# Mutating a minibinder against a SAM domain-containing protein

The target is a SAM domain-containing protein from Protostomia.

Target sequence: MHVAPAAARCAEPSQWSIEEVVQHISDTDTGLGAYLDLFRRHEIDGKAFLLLNSEMMMKYMGLKLGPVLKLCNIIEKLRARLK

Starting binder sequence: HNNSISDAEAIKILKEILKEAKKVMEKLLKLEAKYIGKFEAKLKELKLHVEALQAEAKDALAKGEGLPQAAADNKETLGMVKERVAKFEEEAKQ

Here is the predicted structure of the unmutated complex.
């Protein structure tokens, strides 16, 4: 008798680890799979993820606009759920 | 390959995207004039998106490689830009 696999991500996105952010992106839009390592390399945890804007993602993470807008949609949804 | 269109057709699509992006920028400038002193951060962001779309389409045209994929990607992106501008316009009227 052992503990079931780890529970779902922390309910508070601002407290998410880097891997929890990555998992949420992967779960939400499978087409963003090519960018998951980028979030690991830039050490984007939940707090940082919620602070990202499109300019930061294009300029500092080198993302093209299409993926950036998809990520913005994900972030905006997370922000809306918190408030 | 899974290309559904020719290079010539892709070039046409990319050029039409640039025409549409110009129209979206003109709309943003009119909205900026209408709401002067308001929504400055959001309008700056939307203009940045239009500028990035234009740069990506122009880069694809200049390179001349991978045109069918670039046309498809930029067409999808144009749709998202238009949707965000429309949402902003609707919210600004509230």
């Amino acid at each position: 008798m052992h503990v079931a696999p780890a529970a779902a991500r922390c309910a508070e996105p601002s407290q998410w680890s880097i891997e929890e952010v990555v998992q949420h992106i992967s779960d939400t839009d499978t087409g963003l799979g090519a960018y998951l390592d980028l979030f690991r390399r830039h050490e984007i945890d939940g707090k940082a993820f919620l602070l990202l804007n499109s300019e930061m993602m294009m300029k500092y993470m080198g993302l093209k606009l299409g993926p950036v807008l998809k990520l913005c949609n994900i972030i905006e949804k997370l922000r809306a759920r918190l408030k | 390959h899974n290309n559904s269109i020719s290079d010539a057709e892709a070039i046409k699509i990319l050029k039409e995207i640039l025409k549409e992006a110009k129209k979206v920028m003109e709309k943003l400038l009119k909205l900026e004039a209408k709401y002067i002193g308001k929504f400055e951060a959001k309008l700056k962001e939307l203009k940045l998106h239009v500028e990035a779309l234009q740069a990506e389409a122009k880069d694809a045209l200049a390179k001349g490689e991978g045109l069918p994929q670039a046309a498809a990607d930029n067409k999808e992106t144009l749709g998202m830009v238009k949707e965000r501008v429309a949402k902003f316009e609707e919210e600004a009227k509230q």

All structures and effects on binding described here are computed estimates that no experiment has tested.

1. Is predicted binding to the target preserved, improved, or reduced following V81W? Reduced. Val81, on the binder's third helix, only grazes the target's Leu65 and Leu69. A larger hydrophobic side chain could in principle reach further into such a patch, but with tryptophan the complex can no longer be modelled reliably. Perhaps there is no room for an indole ring here. The starting sequence remains the working design.

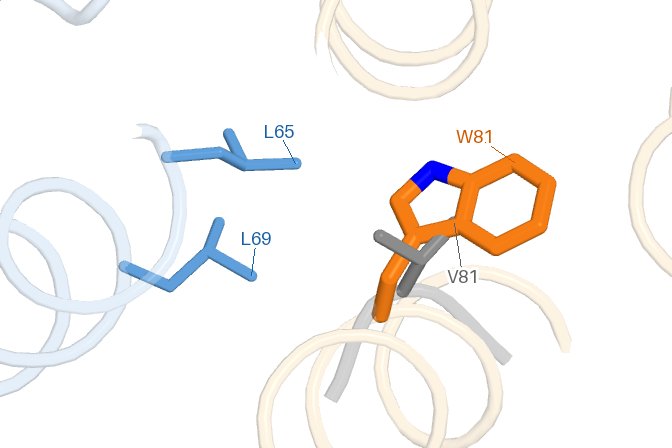
V81W beside the target's Leu65 and Leu69, with the old side chain in gray, the new one in orange and target residues in blue. These views use one predicted model apiece and draw its polar contacts as dashes; a bond that most other predictions lack is treated as absent in the text.

2. True or false: K93A would cost the binder some of its predicted binding. False; it is expected to gain binding. Position 93 lies at the far end of the third helix, where neither lysine nor alanine makes lasting contact with the target. Alanine favors helices and removes a positive charge, so an indirect effect is conceivable, but nothing at the interface explains the gain. K93A joins the working design.

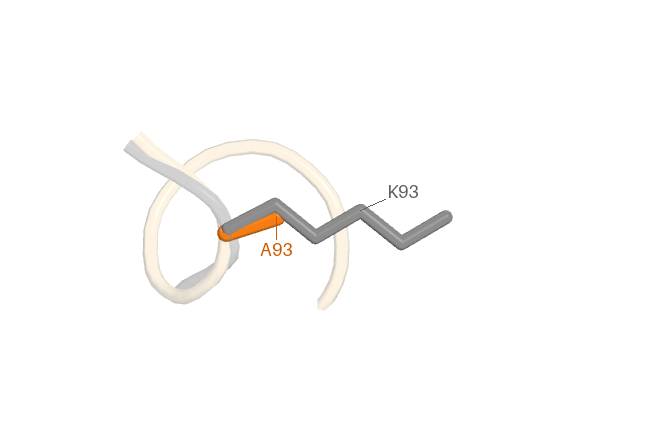
K93A, with no target residue near enough to be drawn.

3. With R84A, is modelled binding tightened or loosened? Seemingly neither. Arg84, on the third helix, rests against the target's Leu69, hydrogen-bonds to its Asn73 and forms a salt bridge with its Glu76. Alanine gives all of this up, yet the variant fares about as well. One reading is that exposed polar contacts earn little more than it costs to strip them of water and immobilize a long side chain. With no gain to show, the working design keeps Arg84.

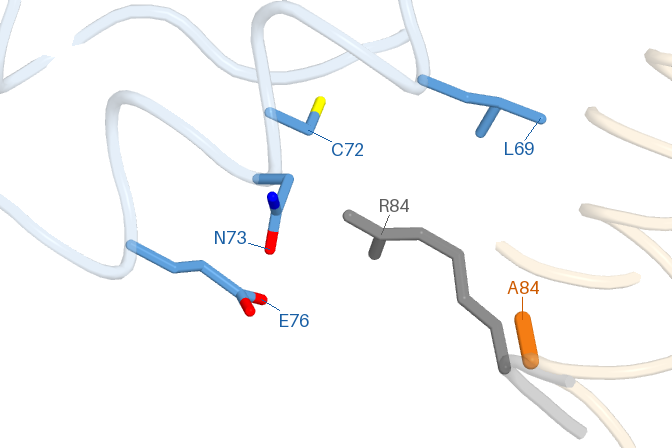
R84A with the target's Leu69, Cys72, Asn73 and Glu76.

4. Does E45R preserve, improve, or reduce predicted binding? It reduces it greatly. Glu45, on the binder's second helix, just brushes the target's Ser54, and arginine does the same. The contacts therefore say little about the loss. The mutation does reverse the charge, which may matter beside a target face that presents Lys64 and Lys70. Glu45 stays.

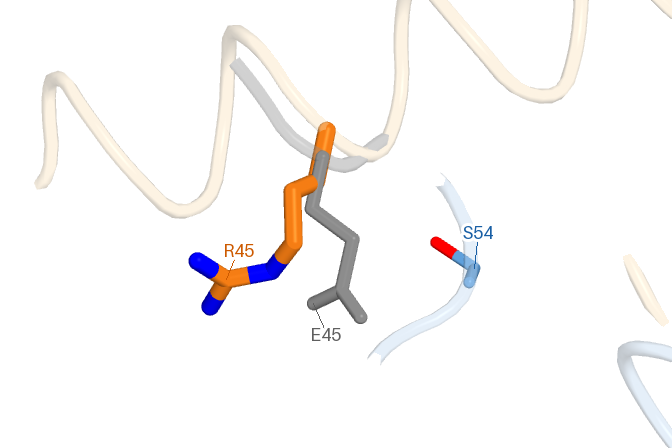
E45R next to the target's Ser54.

5. True or false: L48P and H49E together would cost the binder some of its modelled binding. True, and a great deal is lost. Both positions are on the second helix. Leu48 lies against the target's Glu55 and Met58, while His49 hydrogen-bonds to the target's Ser54 and nestles against that residue, Leu65 and Leu69. The variant yields no trustworthy bound structure. Proline tends to break a helix, and glutamate would bring a charge up to two leucines, so either could be responsible. Neither is kept.

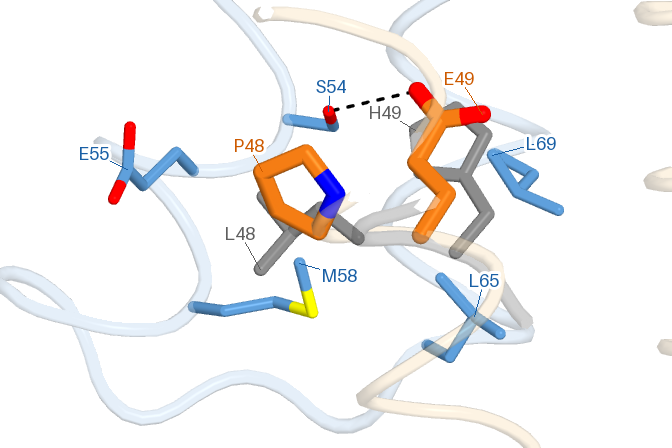
L48P and H49E with the target's Ser54, Glu55, Met58, Leu65 and Leu69.

6. With E45S, is predicted binding tightened or loosened? Much loosened, by the look of it. Serine keeps the same faint contact with the target's Ser54 that glutamate has. Since a small neutral residue suffers as a long positive one does, arginine's bulk or charge cannot be the whole story. It seems that glutamate itself supplies something, and it remains in place.

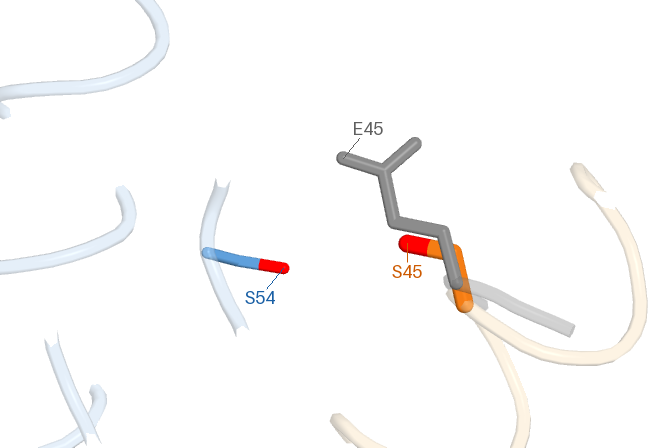
E45S next to the target's Ser54.

7. Is modelled binding preserved, improved, or reduced following A52Y? Preserved. In the working design, Ala52 on the second helix sits against the target's Leu65. Tyrosine reaches the target's Met58 as well, but the binder's Glu56 loses its close packing with Leu65. The site evidently accommodates a large ring, and the new contact may simply be offset by the lost one. The working design retains alanine.

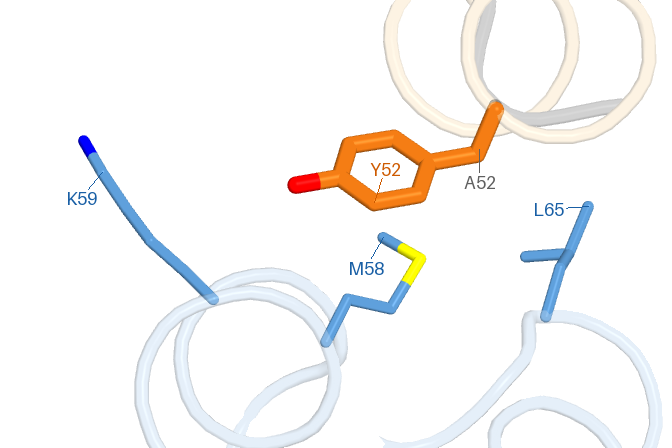
A52Y with the target's Met58, Lys59 and Leu65.

8. True or false: K47R would cost the binder some of its predicted binding. False; it is expected to gain a great deal. Position 47 is on the second helix, but neither side chain settles against the target. Arginine keeps the positive charge, offers more hydrogen-bond donors and is somewhat more helix-favoring than lysine. It might steady the helix, although the contacts leave so large a gain unexplained. K47R joins K93A in the working design.

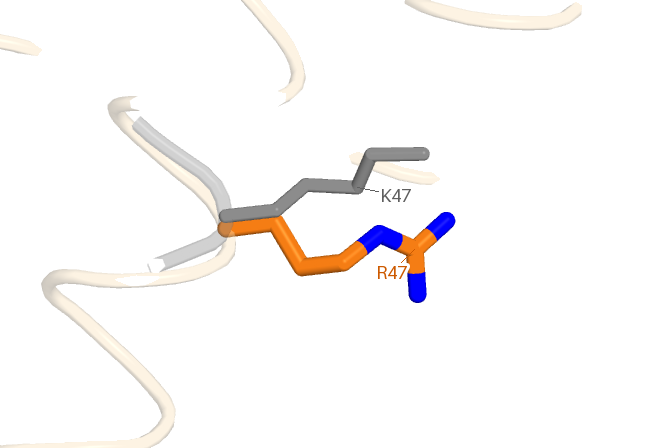
K47R, with no target residue within drawing range.

9. Does E56Y tighten or loosen binding in the model? It appears to loosen it sharply. Glu56, on the second helix, lies along the target's Lys64 and Leu65 and hydrogen-bonds to the backbone of Leu65. Tyrosine still touches Lys64 but loses its hold on Leu65, hydrogen bond included. A carboxylate is a good acceptor for an exposed backbone amide, and here the target passes from a loop into a helix, where such amides often lack partners. Tyrosine probably cannot place an acceptor in the same spot, and Glu56 stays.

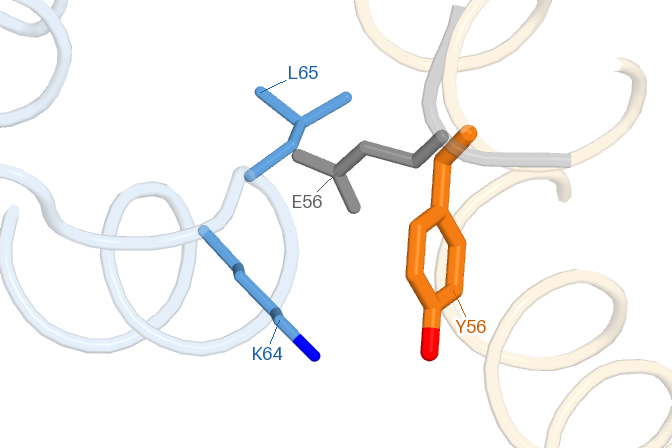
E56Y with the target's Lys64 and Leu65.

10. Is predicted binding preserved, improved, or reduced following A52V? Greatly reduced. Like tyrosine, valine adds the target's Met58 to the Leu65 contact that alanine already makes, so the contacts do not account for the difference. Nor does size, since the much larger tyrosine is tolerated. Valine branches right next to the backbone, which suits a helix poorly and may put bulk where the two proteins come closest. Ala52 is retained.

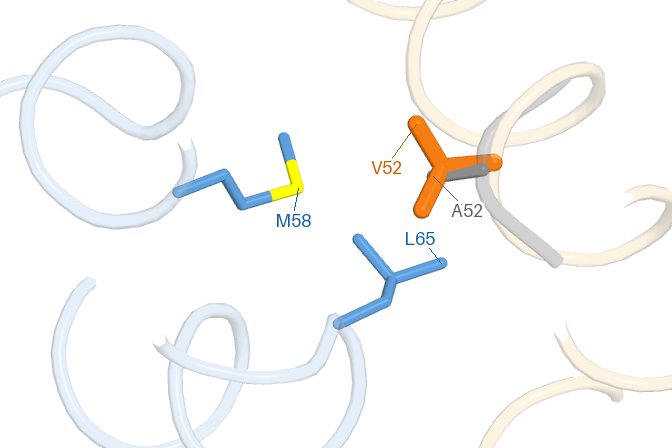
A52V with the target's Met58 and Leu65.

11. True or false: E45L would cost the binder some of its modelled binding. True, by a wide margin. Leucine skims the target's Ser54 much as glutamate does. It is comfortable in a helix and broadly similar in size, so filling the space and supporting the helix are apparently not enough. That points toward the carboxylate, and the working design is unchanged.

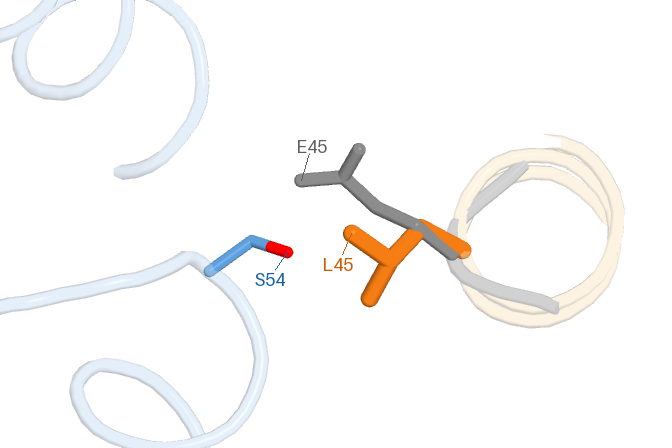
E45L next to the target's Ser54.

12. With E45V, is predicted binding tightened or loosened? Much loosened, it seems. The slight contact with the target's Ser54 again persists. Arginine, serine, leucine and valine differ widely, but all lack a negative charge. The simplest inference is that this position needs glutamate's charge or its ability to accept a hydrogen bond at some distance from the backbone. Glu45 stays.

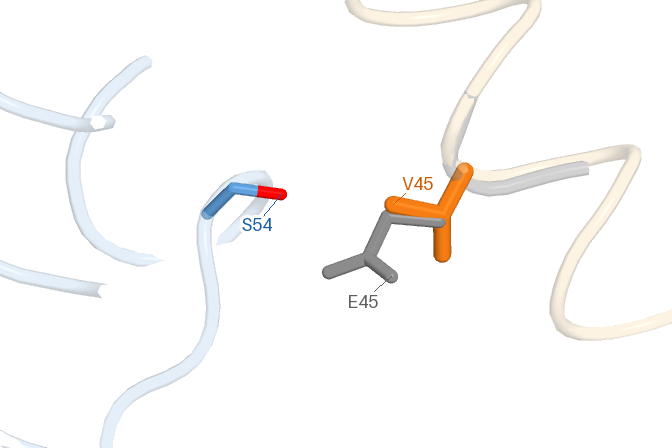
E45V next to the target's Ser54.

13. Is modelled binding preserved, improved, or reduced following I36A and A57T together? Improved. Position 36 is in a binder loop and loses hydrophobic bulk, while position 57, on the second helix beside Glu56, gains a hydroxyl group. Neither engages the target consistently before or after, so the contacts offer no explanation, and neither mutation can take the credit alone. Both enter the working design, alongside K47R and K93A.

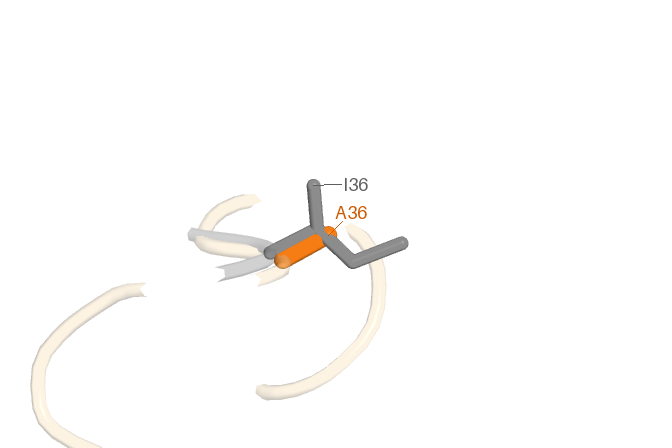
I36A, with no target residue close enough to appear.

14. True or false: E56V would cost the binder some of its predicted binding. True, and the loss is large. Valine gives up glutamate's contacts with the target's Lys64 and Leu65, including the backbone hydrogen bond. Elsewhere, the binder's Thr77 leaves the target's Gly66. The target's Glu76 gains a salt bridge with the binder's Lys42, but also has the binder's like-charged Glu45 close by. These scattered changes suggest that the binder shifts once Glu56 no longer anchors it. Valine and tyrosine both lose the same hydrogen bond, which strengthens the case for keeping glutamate.

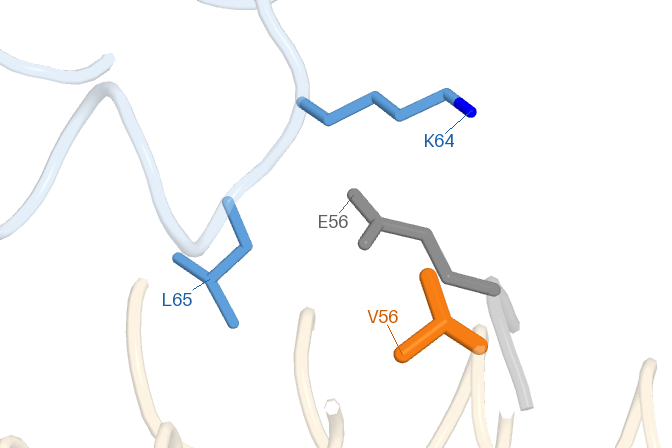
E56V with the target's Lys64 and Leu65.

15. With M80D, is modelled binding tightened or loosened? Loosened, by the look of it. Met80, on the third helix, spreads across the target's Gly66, Leu69 and Lys70. Aspartate trades this packing for a salt bridge with Lys70. A glycine leaves room on a helix surface that a long, flexible, nonpolar side chain can fill, and a short charged one probably leaves that surface uncovered. The working design keeps Met80.

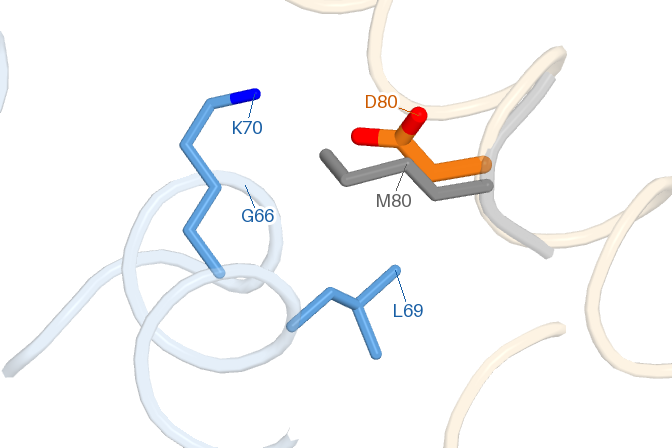
M80D with the target's Gly66, Leu69 and Lys70.

16. Do E76M and M80Q together preserve, improve, or reduce predicted binding? They reduce it greatly. On the third helix, the binder's own Glu76 forms a salt bridge with the target's Lys70, and methionine there makes no lasting contact. Glutamine at position 80 keeps Leu69 but lets go of Gly66 and Lys70. Nearby, the binder's Glu45 and Leu48 replace His49 in packing against the target's Ser54, and Arg84 slips off the target's Leu69. Releasing Lys70 from both positions plausibly unsettles the interface, though the blame cannot be divided. Neither mutation is carried forward.

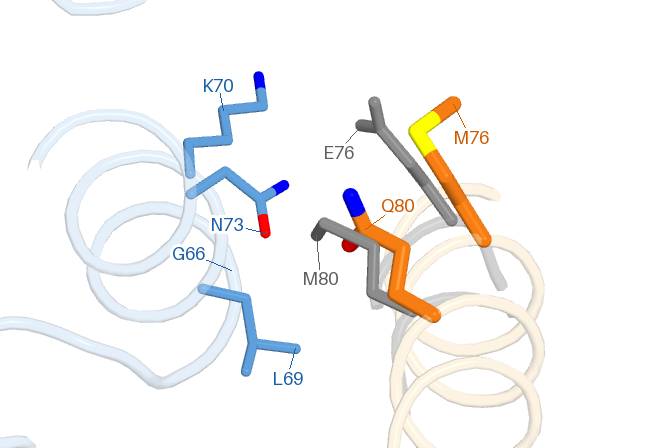
E76M and M80Q with the target's Gly66, Leu69, Lys70 and Asn73.

17. True or false: A92L would cost the binder some of its modelled binding. False; binding is retained at about the same level. Position 92, near the end of the third helix, stays clear of the target with either side chain. Both residues suit a helix, and the added hydrophobic surface finds no partner on the target. Ala92 remains.

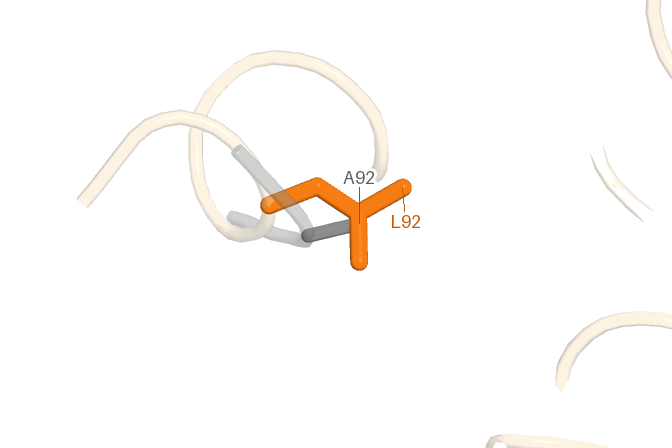
A92L, with no target residue near enough to be shown.

18. With R84K, is predicted binding tightened or loosened? Loosened, apparently. Lysine keeps arginine's contact with the target's Leu69 and its hydrogen bond to Asn73, but misses the salt bridge to the target's Glu76. That alone cannot explain the result, because alanine loses the same bridge without harm, albeit in an earlier working design. Perhaps lysine bears the cost of a long charged side chain without the full return. Arg84 stays.

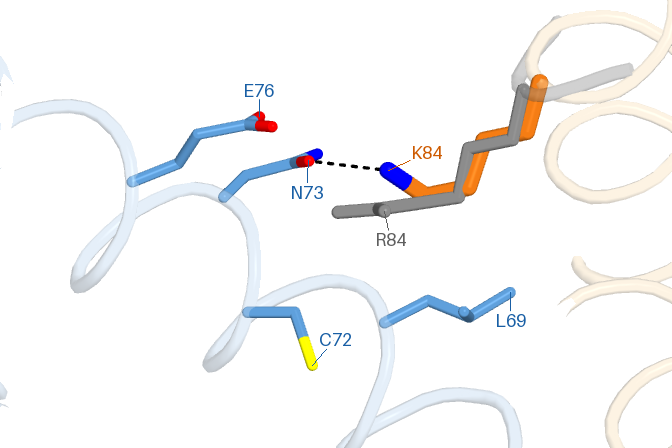
R84K with the target's Leu69, Cys72, Asn73 and Glu76.

19. Is modelled binding preserved, improved, or reduced following L53M and R84L together? Greatly reduced. On the second helix, methionine at position 53 grazes the target's Leu65 just as leucine does. Leucine at position 84 still meets the target's Leu69 but cannot bond to its Asn73 or Glu76. A nonpolar group might shield those polar residues from water without offering them a partner, which alanine would be too small to do. L53M is never tested alone, however, and may contribute. Neither mutation is kept.

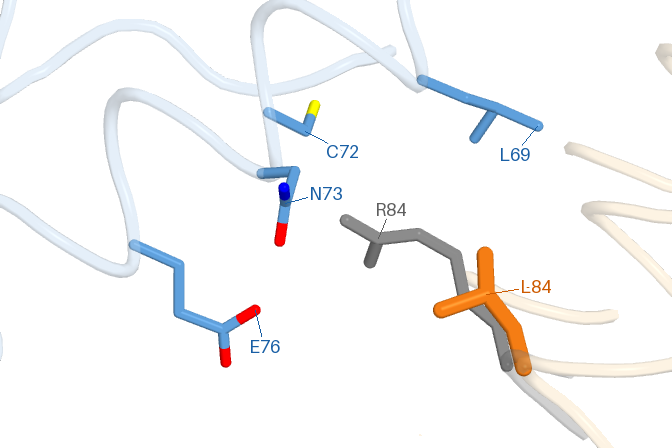
R84L with the target's Leu69, Cys72, Asn73 and Glu76.

The best design overall carries I36A, K47R, A57T and K93A. It is predicted to bind far better than the starting sequence, with a confidently modelled interface, although none of these mutated residues makes lasting contact with the target.

Final binder sequence: HNNSISDAEAIKILKEILKEAKKVMEKLLKLEAKYAGKFEAKLKELRLHVEALQAETKDALAKGEGLPQAAADNKETLGMVKERVAKFEEEAAQ

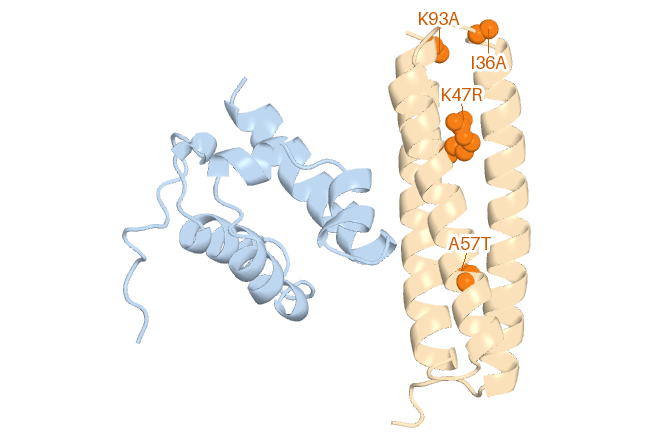
The whole final complex, with the target in pale blue, the binder in pale orange and the side chains that differ from the start as orange spheres.

What, then, does this target want from a binder? The predictions favor two helices that cover its hydrophobic Met58, Leu65 and Leu69 and supply polar partners around them. On the binder's second helix, they favor glutamate at position 45, which in the final model hydrogen-bonds to the target's Ser54, and glutamate at 56, which holds the backbone of Leu65. Between these, His49 bonds to Ser54 and touches both target leucines, though its importance is never tested alone. Position 52 suits alanine and tolerates tyrosine.

On the third helix, the favored arrangement has Thr77 against the target's Leu65 and Gly66, a long nonpolar methionine at 80 over Gly66, Leu69 and Lys70, and glutamate at 76 paired with Lys70. Threonine is never varied, and that glutamate only in combination. Position 84 does about equally well with arginine or alanine.

The predictions argue against replacing Glu45 or Glu56, and against valine at 52, aspartate at 80, tryptophan at 81 and lysine at 84. They also disfavor the pairs L48P with H49E, E76M with M80Q, and L53M with R84L. They favor preserving the existing contacts and exploring positions outside the interface, where all the predicted gains here arise.